Biochemist: The site on this YybH family protein from Marinobacter mixes greasy side chains with polar groups and stretches of backbone. How does a binder cover the nonpolar parts without leaving the polar ones short of partners?

The target sequence is: MTTRHNDAAAEDAIRTQLSQWQEAVVSGDVARIMTFYAEDLVAYDAVVALRFKGREAYRKHWQYCMTLCSGPFEFKLHEIDVSVADDLAFAFFLVHCGGTNEQGEMQTGWMRGTSCLRQEAGDWKVVHEHFSAPFDPQTMAIIQDAQP

The starting minibinder, 74 residues long, is: GKRRLSIFIPFPGFPVLVTADDDNLDEAVRRALFRAAANVDPDYDPAYVRRLKRVLRAFYADDPEAERILRRLD

Co-folded model of the target and the binder:
């Protein structure tokens, strides 16, 4: 049994929130980025550690990453798929992202992401987030020229 | 002719490429590594910090900048 009216409105809200999250990342404002996450989130990023448990651990990780990269940043979601049931949702997407390297060149690439959300007091909060990029199993290197 | 070589240094949320020609690859790798190590919180992730220290000690033992970074990570 499915309630399609509520699902459509919730999907629109989540797509708007994903757009706002994109803007927060592009701004480089870590405090603003962290407003999208639940206090007890668990994140699986592609690098550094196996997992980040809790919003504060993930904040430190975002801050470290922002320290290593310079703006202007690129962070754009593509091929967004959203599914909603009651107070739970997930979205998955490709991300075109990048920043400026030490030589002053904008460098971009593609990765994929998944966000799992729960509605808390009327707000959708990310409770789990997963980023990855494919690697070549023969070289163990990230595939830098992958394209949609 | 010279080739541009790129090394992916994965950062959370952002794949970052280190681009250098053949003559500058070792220096580009050193700079990227030192920046990552100089900016890491020692309490951030113990396995990652240990790995950075191991690489600095193995390949940059005589570099004064590497020594300063290692003292901070103690």
């Amino acid at each position: 049994m499915t309630t399609r009216h509520n699902d459509a409105a919730a999907e629109d809200a989540i797509r708007t929130q994903l757009s706002q999250w994109q803007e927060a990342v592009v701004s480089g404002d870590v405090a603003r980025i962290m407003t999208f996450y639940a206090e007890d989130l668990v994140a699986y990023d592609a690098v550094v550690a196996l997992r980040f448990k809790g919003r504060e651990a993930y904040r430190k990780h975002w801050q470290y990453c922002m320290t290593l990269c310079s703006g202007p940043f690129e962070f754009k979601l593509h091929e967004i798929d959203v599914s909603v049931a009651d107070d739970l949702a997930f979205a998955f997407f490709l991300v075109h992202c990048g920043g400026t390297n030490e030589q002053g060149e904008m460098q971009t690439g593609w990765m994929r992401g998944t966000s799992c959300l729960r509605q808390e007091a009327g707000d959708w909060k990310v409770v789990h987030e997963h980023f990855s990029a494919p690697f070549d199993p023969q070289t163990m290197a990230i595939i830098q020229d992958a394209q949609p | 002719g010279k080739r541009r070589l790129s090394i992916f240094i994965p950062f959370p949320g952002f794949p970052v490429l280190v681009t250098a020609d053949d003559d500058n690859l070792d220096e580009a790798v050193r700079r990227a590594l030192f920046r990552a190590a100089a900016n890491v919180d020692p309490d951030y992730d113990p396995a990652y910090v240990r790995r950075l220290k191991r690489v600095l000690r193995a390949f940059y033992a005589d570099d004064p900048e590497a020594e300063r970074i290692l003292r901070r990570l103690d």

Structural biologist: We can follow that through mutations in the binder, each variant being made from the best design so far and compared with it. All the structures and binding effects here are computed predictions, not measurements.

Biochemist: What happens to predicted affinity with methionine in place of both Ala36 and Asn39?

Structural biologist: It holds steady. Both sit in the binder's first helix. Met36 keeps the backbone hydrogen bond to target Tyr64, Met39 still lies against Tyr64 and Thr67, and both reach target Leu68. The added nonpolar contact brings no evident benefit, so the starting design stays.

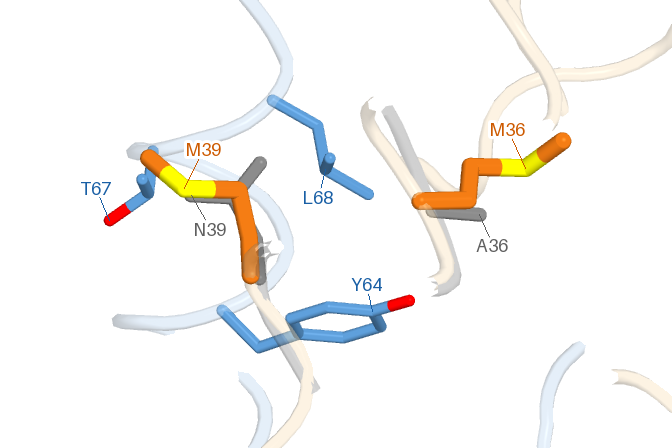
Methionine in place of Ala36 and Asn39 near target Tyr64, Thr67 and Leu68, with old side chains gray, new ones orange and target residues blue. In every panel, a dashed line is a polar contact in that particular model; the description keeps to bonds found in a majority of the models.

Biochemist: Does phenylalanine in place of Leu17, with leucine in place of Tyr48, improve or worsen modelled binding?

Structural biologist: It worsens it greatly. Leu17, in the second strand, rests on target Gln144. Tyr48, in the second helix, meets target Val48 and Tyr64 and hydrogen-bonds to the latter. Leucine cannot make that bond, but the variant has no reliable placement, and either mutation could be responsible.

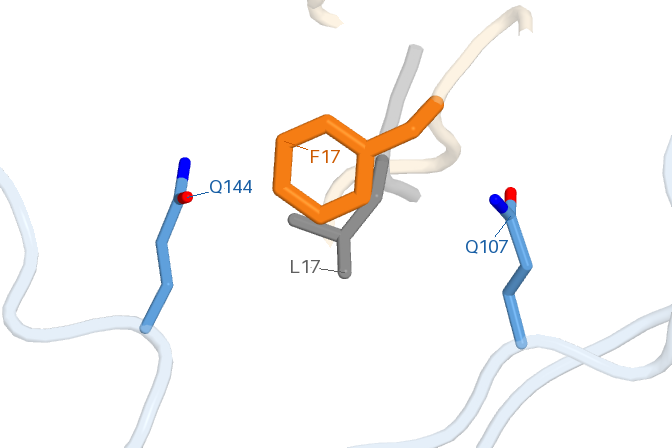
Phenylalanine in place of Leu17, with target Gln107 and Gln144.

Biochemist: Is affinity predicted to be enhanced by glutamate in place of both Arg4 and Val40?

Structural biologist: No, sharply diminished. Arg4, in the first strand, only grazes target Glu105, while the loop residue Val40 sits against target Tyr64. Placing negative charge beside an acid or an aromatic ring may be costly, though no trustworthy complex emerges to show it.

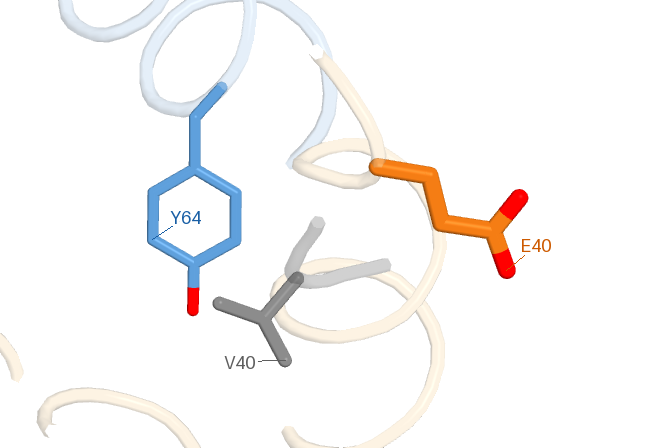
Glutamate in place of Val40 beside target Tyr64, with the variant laid onto the earlier design's pose.

Biochemist: Would methionine in place of both Pro15 and Val40 make binding weaker or stronger?

Structural biologist: Weaker, by the prediction. Pro15, in the loop between the strands, has no consistent target contact, but may help set the loop's shape. Methionine could also fit less neatly than valine against target Tyr64. The variant's position is too uncertain to decide.

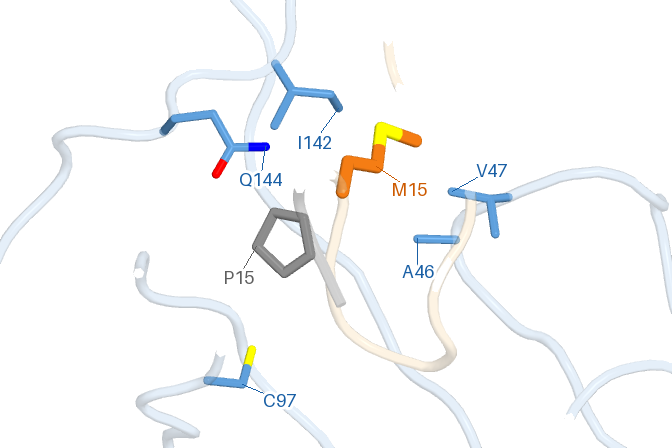
Methionine in place of Pro15, with target Val47, Cys97 and Ile142.

Biochemist: How does affinity respond to tyrosine in place of Phe8 and glutamine in place of Val29?

Structural biologist: Predicted affinity rises, and both mutations are carried forward. In the first strand, Tyr8 keeps phenylalanine's contact with target Ile142 and adds hydrogen bonds to the backbone of Met140 and Ile142. Position 29 has no steady contact before or after, so the hydroxyl is the likelier cause. The binder also shifts, however: its Pro12 trades target His61 for Cys69, and its Gly13 loses a hydrogen bond to target Asp45.

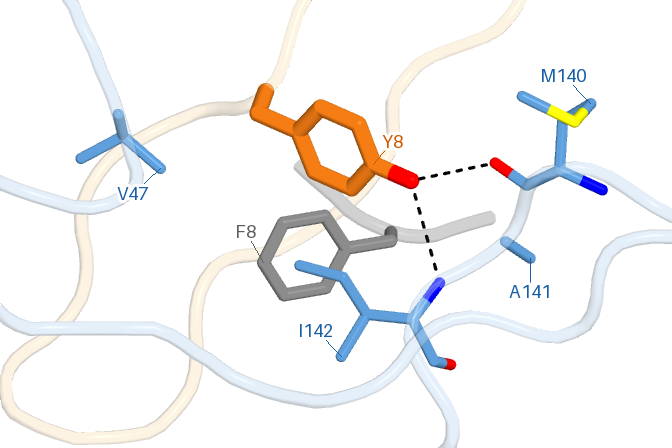
Tyrosine in place of Phe8 near target Met140 and Ile142, with the old binder laid onto the new pose.

Biochemist: Can you tell me whether proline in place of Asp26, with alanine in place of Asp45, helps or hurts?

Structural biologist: It improves predicted binding, and both loop mutations are kept. Position 26 stays off the interface. Binder Asp45 lies against target Val48 and Ala49, whereas alanine touches just Val48. Elsewhere, binder Phe14 and Pro15 gain contact with target Met111. Removing a charge from nonpolar surroundings may help, as may stiffening a loop with proline.

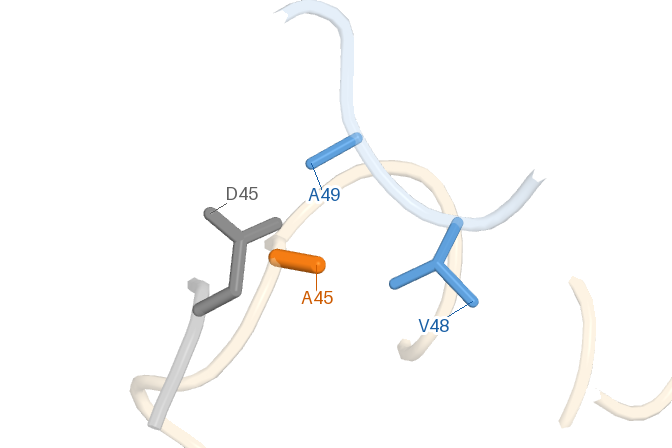
Alanine in place of binder Asp45, with target Val48 and Ala49.

Biochemist: Does the variant with asparagine in place of Glu27 and valine in place of Arg35 show enhanced affinity?

Structural biologist: No, the prediction is comparable, and neither is kept. In the first helix, Arg35 forms a salt bridge with target Glu102, hydrogen-bonds to the Thr67 backbone and leans on Leu68. Valine only brushes Leu68 and Glu102, and Asn27 loses a faint contact with target Gln103. Arginine's polar contacts appear dispensable here.

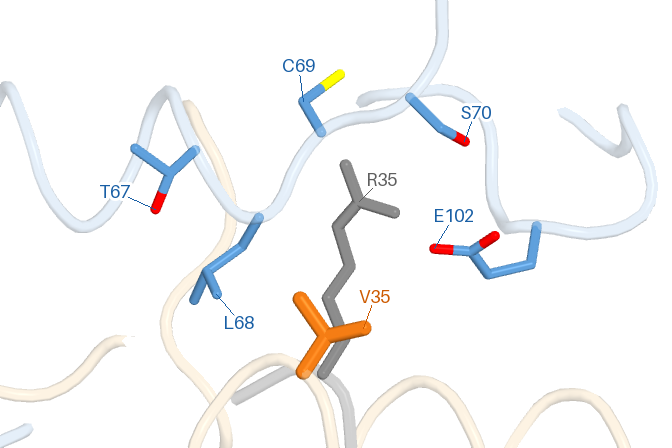
Valine in place of Arg35, with target Thr67, Leu68 and Glu102.

Biochemist: Would methionine in place of Pro10 and histidine in place of Ala28 give weaker or stronger binding?

Structural biologist: Weaker is the expectation. The loop residue Pro10 nestles among target Val48, Tyr64, Cys65 and Leu68, while methionine reaches only Val47 and Cys65. Position 28 touches target Gln103 either way. Proline's compact ring probably fits better, though the histidine may share the blame.

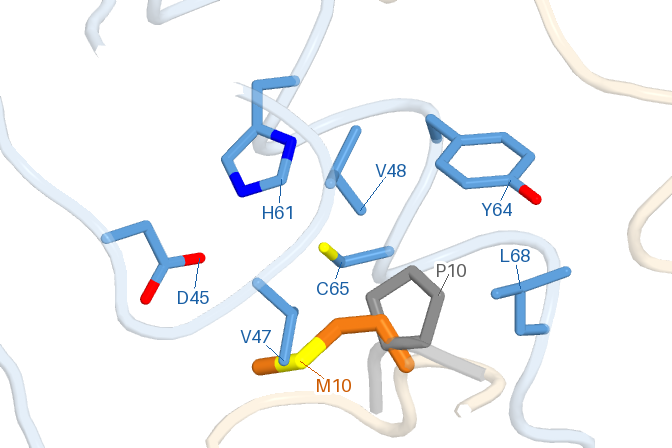
Methionine in place of Pro10, with target Val47, Val48, Tyr64, Cys65 and Leu68.

Biochemist: What happens with phenylalanine in place of both Tyr8 and Tyr48?

Structural biologist: Computed affinity falls. Both rings stay on the target, but Phe8 loses the hydrogen bond to the target's Ile142 backbone, along with contact with Val47 and Ala141, and Phe48 loses the bond to target Tyr64. Only hydroxyls are removed, so at least one of them seems to matter.

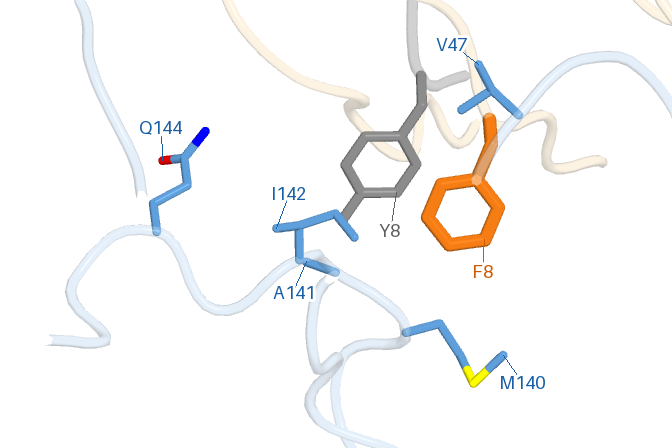
Phenylalanine in place of Tyr8, with target Val47, Ala141 and Ile142.

Biochemist: Does serine in place of Tyr8, with asparagine in place of Glu27, improve or worsen things?

Structural biologist: It worsens predicted binding. Neither new residue holds a target contact. Asn27 has already appeared in a neutral variant, which points to position 8. Serine offers a hydroxyl, but presumably lacks the reach and nonpolar surface to engage target Ile142.

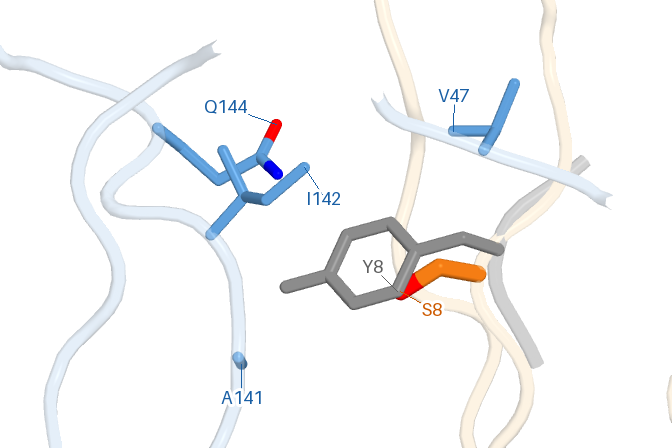
Serine in place of Tyr8, with target Val47, Ala141 and Ile142.

Biochemist: Is modelled affinity enhanced by alanine in place of Arg31 and lysine in place of Asn39?

Structural biologist: No, comparable, so the best design so far stands. Alanine gives up most of arginine's contact with target Glu102, and position 39 moves from target Tyr64 to Leu68. These helix positions look tolerant.

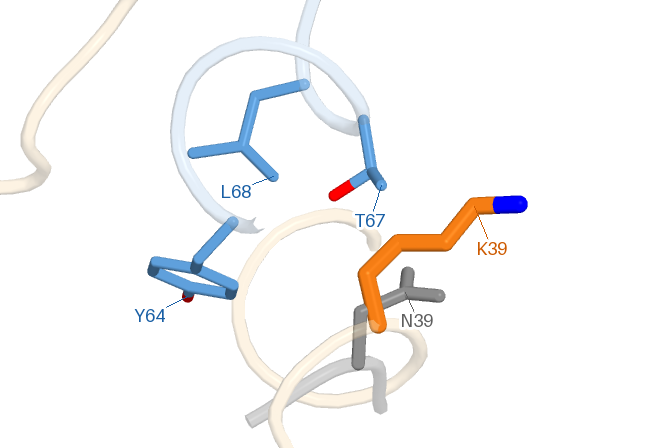
Lysine in place of Asn39, with target Tyr64, Thr67 and Leu68.

Biochemist: Would tyrosine in place of Phe14, with lysine in place of Glu27, weaken or strengthen binding?

Structural biologist: Probably neither; the predictions are roughly equal, and the variant is set aside. The ring at loop position 14 still meets target Cys97, Gly109, Met111 and Gln144, though no longer Thr108, and the hydroxyl finds no evident partner. Lys27 makes no lasting contact.

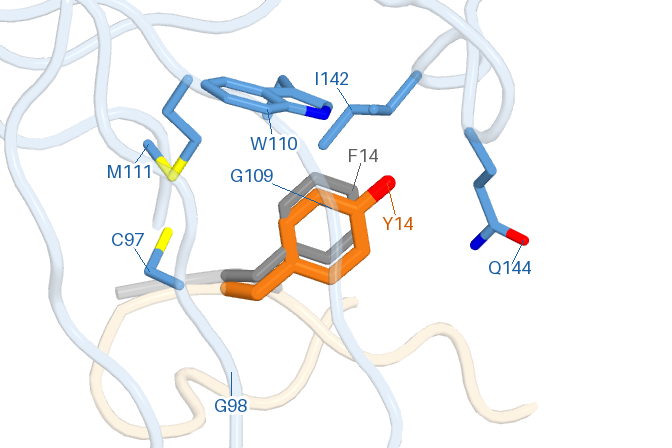
Tyrosine in place of Phe14, with target Cys97, Gly109, Met111 and Gln144.

Biochemist: What does phenylalanine in place of Tyr8 do when paired with methionine in place of Arg35?

Structural biologist: Predicted affinity falls steeply. The hydrogen bond to target Ile142 goes again, and Met35 retains none of arginine's contacts. Binder Tyr44 also loses its bond to target His61, and the backbone bond to target Tyr64 passes from binder Ala36 to Ala37. Since valine is tolerated at 35, the missing salt bridge alone is an unlikely explanation.

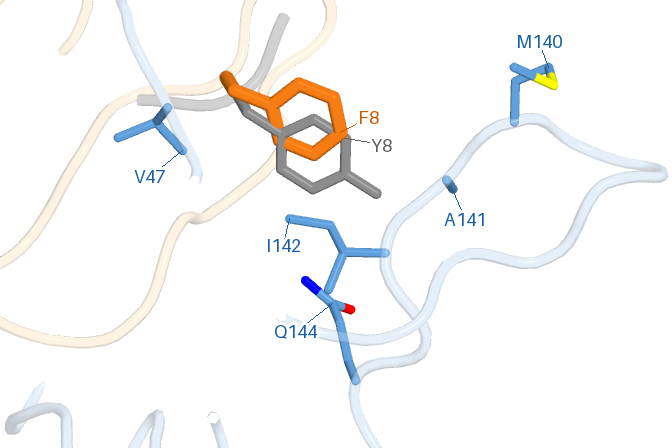
Phenylalanine in place of Tyr8, with target Met140, Ala141 and Ile142.

Biochemist: Is binding improved or worsened by arginine in place of Tyr8 and proline in place of Arg35?

Structural biologist: It is predicted to be far worse, with no dependable arrangement of the two proteins. Arginine puts a charge where tyrosine's ring meets target Val47 and Ile142, and proline, lacking a backbone NH, may disrupt the first helix. Both explanations are inferences from general chemistry.

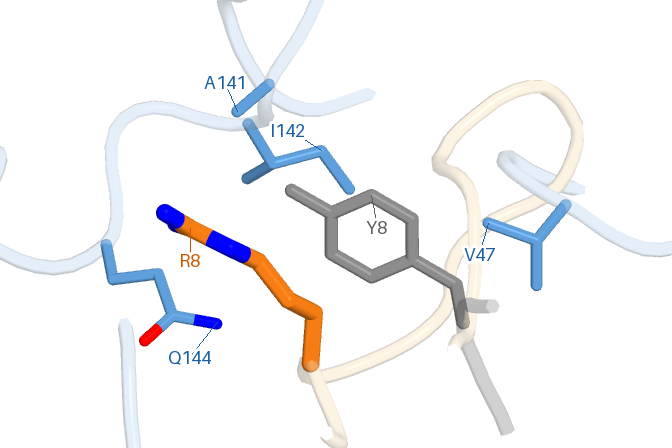
Arginine in place of Tyr8 near target Val47 and Ile142, with the variant laid onto the earlier design's pose.

Biochemist: Do glutamine in place of Phe14 and tryptophan in place of Val40 enhance computed affinity?

Structural biologist: No, it is greatly diminished. Gln14 hydrogen-bonds to the backbone of target Gly109 but abandons Cys97, Thr108, Met111 and Gln144. Trp40 spreads from target Tyr64 to Val48, while binder Tyr48 loses its hold on Tyr64. The new contacts apparently fail to repay the lost nonpolar packing and possible crowding by tryptophan.

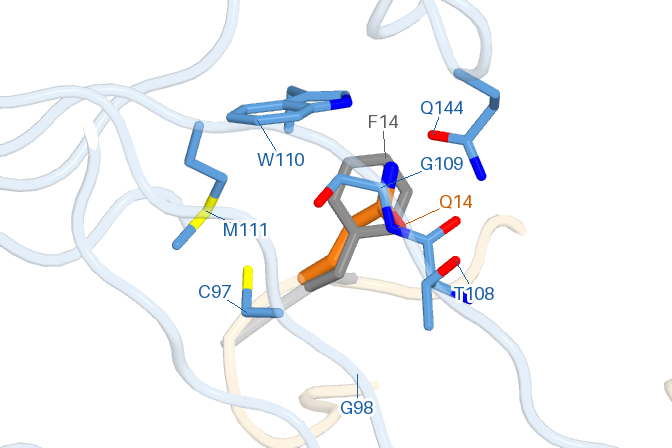
Glutamine in place of Phe14, with target Cys97, Gly109 and Met111.

Biochemist: Would asparagine in place of Pro15 and isoleucine in place of Val16 leave binding weaker or stronger?

Structural biologist: Roughly equal, as modelled, and neither is kept. Pro15 by now touches target Val47, Met111 and Ile142, whereas asparagine merely skims Gln144. Ile16 loses a marginal contact with target Gln107. The contacts don't explain why these losses cost so little.

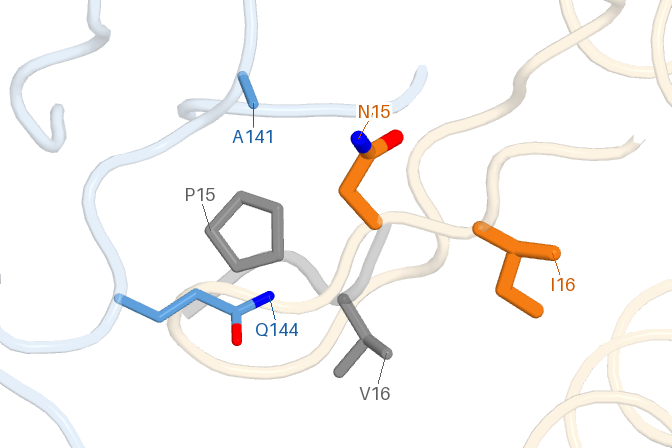
Asparagine in place of Pro15 and isoleucine in place of Val16 near target Ala141 and Gln144, with the old binder laid onto the new pose.

Biochemist: What happens to affinity with glycine in place of Phe11 and leucine in place of Phe14?

Structural biologist: It is predicted to rise, and both are carried forward. Phe11 lies on target Gly98 and Gly99. With that ring gone, Gly11 hardly touches the target, but neighbouring Pro12 settles against Gly99 and gains a backbone-to-backbone hydrogen bond with it. Leu14 keeps target Gly109, Met111 and Gln144, exchanging Cys97 and Thr108 for Ile142. A slimmer loop may fit the target's strand more closely, though neither mutation can be credited alone.

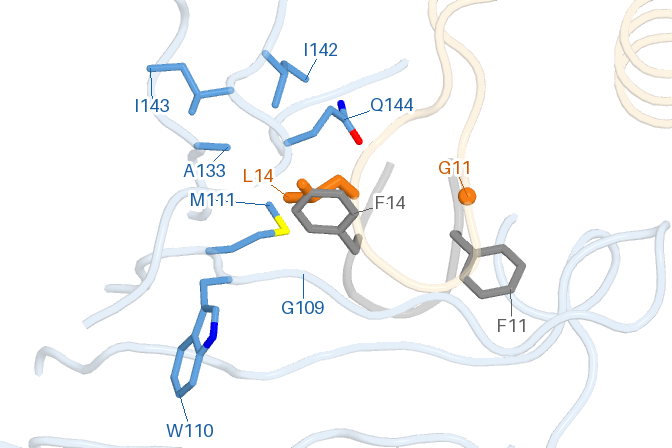
Glycine in place of Phe11 and leucine in place of Phe14, with target Gly109, Met111, Ile142 and Gln144.

Biochemist: Does serine in place of Gly13, with tyrosine in place of Leu14, improve or worsen predicted binding?

Structural biologist: It worsens it. Gly13 only skirts the target's strands, while serine presses on Gly98, and Tyr14 swaps target Gln144 for Trp110. Binder Pro12 loses its packing and hydrogen bond with target Gly99. Extra bulk may unseat the loop, but tyrosine does about as well as phenylalanine in the earlier loop, so context or the serine could matter.

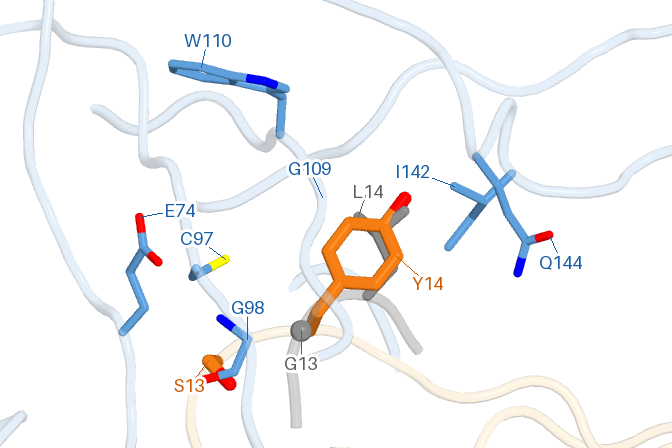
Serine in place of Gly13 and tyrosine in place of Leu14, with target Gly98, Gly109 and Trp110.

Biochemist: Would the variant with phenylalanine in place of Ile9 and valine in place of Ala45 bind more weakly or more strongly?

Structural biologist: Much more weakly, according to the prediction. Ile9, in the first strand, grazes target Val47, and phenylalanine makes no stable contact. Val45 goes beyond alanine's light touch to sit against target Val48 and Ala49. Yet binder Pro12 loses its bond to target Gly99, and binder Tyr44 leaves target Phe52, suggesting that the larger residues disturb the wider fit.

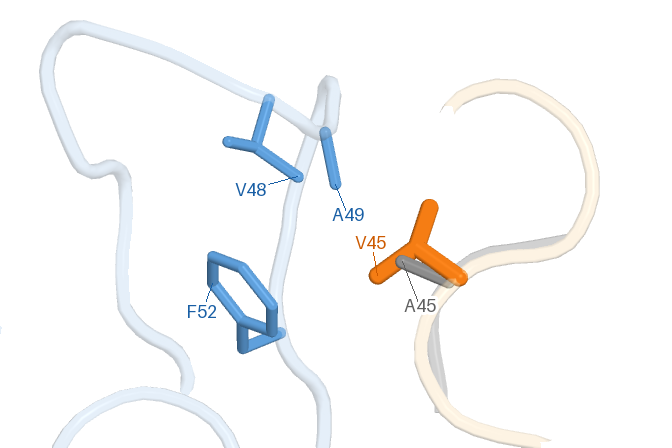
Valine in place of Ala45, with target Val48, Ala49 and Phe52.

Biochemist: Which design comes out best overall?

Structural biologist: The one carrying Tyr8, Gly11, Leu14, Pro26, Gln29 and Ala45. It is predicted to bind far better than the start, and its interface is modelled with confidence.

Its sequence is: GKRRLSIYIPGPGLPVLVTADDDNLPEAQRRALFRAAANVDPDYAPAYVRRLKRVLRAFYADDPEAERILRRLD

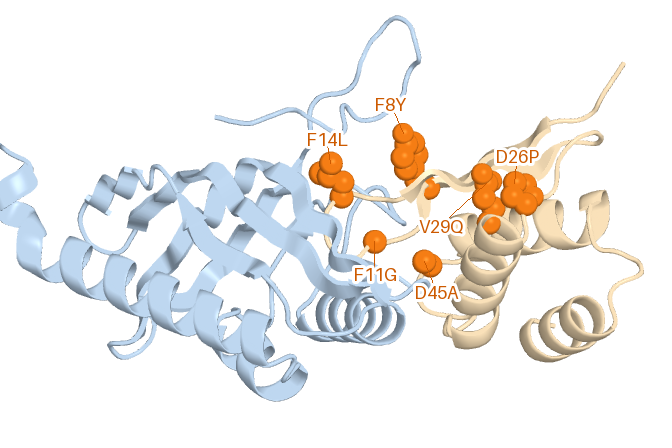
The whole final complex, with the target pale blue, the binder pale orange and side chains that differ from the start as orange spheres.

Biochemist: So what does this target want from a binder?

Structural biologist: The predictions favor tyrosines that both pack and hydrogen-bond: Tyr8 at target Ile142, and Tyr48 at target Val48 and Tyr64. Binder Tyr44 does likewise around target His61, although no variant tests it. They also favor a compact loop, with Pro10 against the target's helix, glycines at 11 and 13, Pro12 pairing with the backbone of target Gly98 and Gly99, and nonpolar Leu14 beside target Met111 and Ile142. Small nonpolar residues are favored at binder positions 40 and 45, while 27, 31 and 39 look permissive and 35 accepts arginine or valine.

Because the mutations come in pairs, individual preferences remain inferences. Still, the predictions argue against stripping the tyrosine hydroxyls, replacing Pro10 with a long side chain, putting glutamine at 14 or proline at 35, and adding charge or bulk at 40 and 45.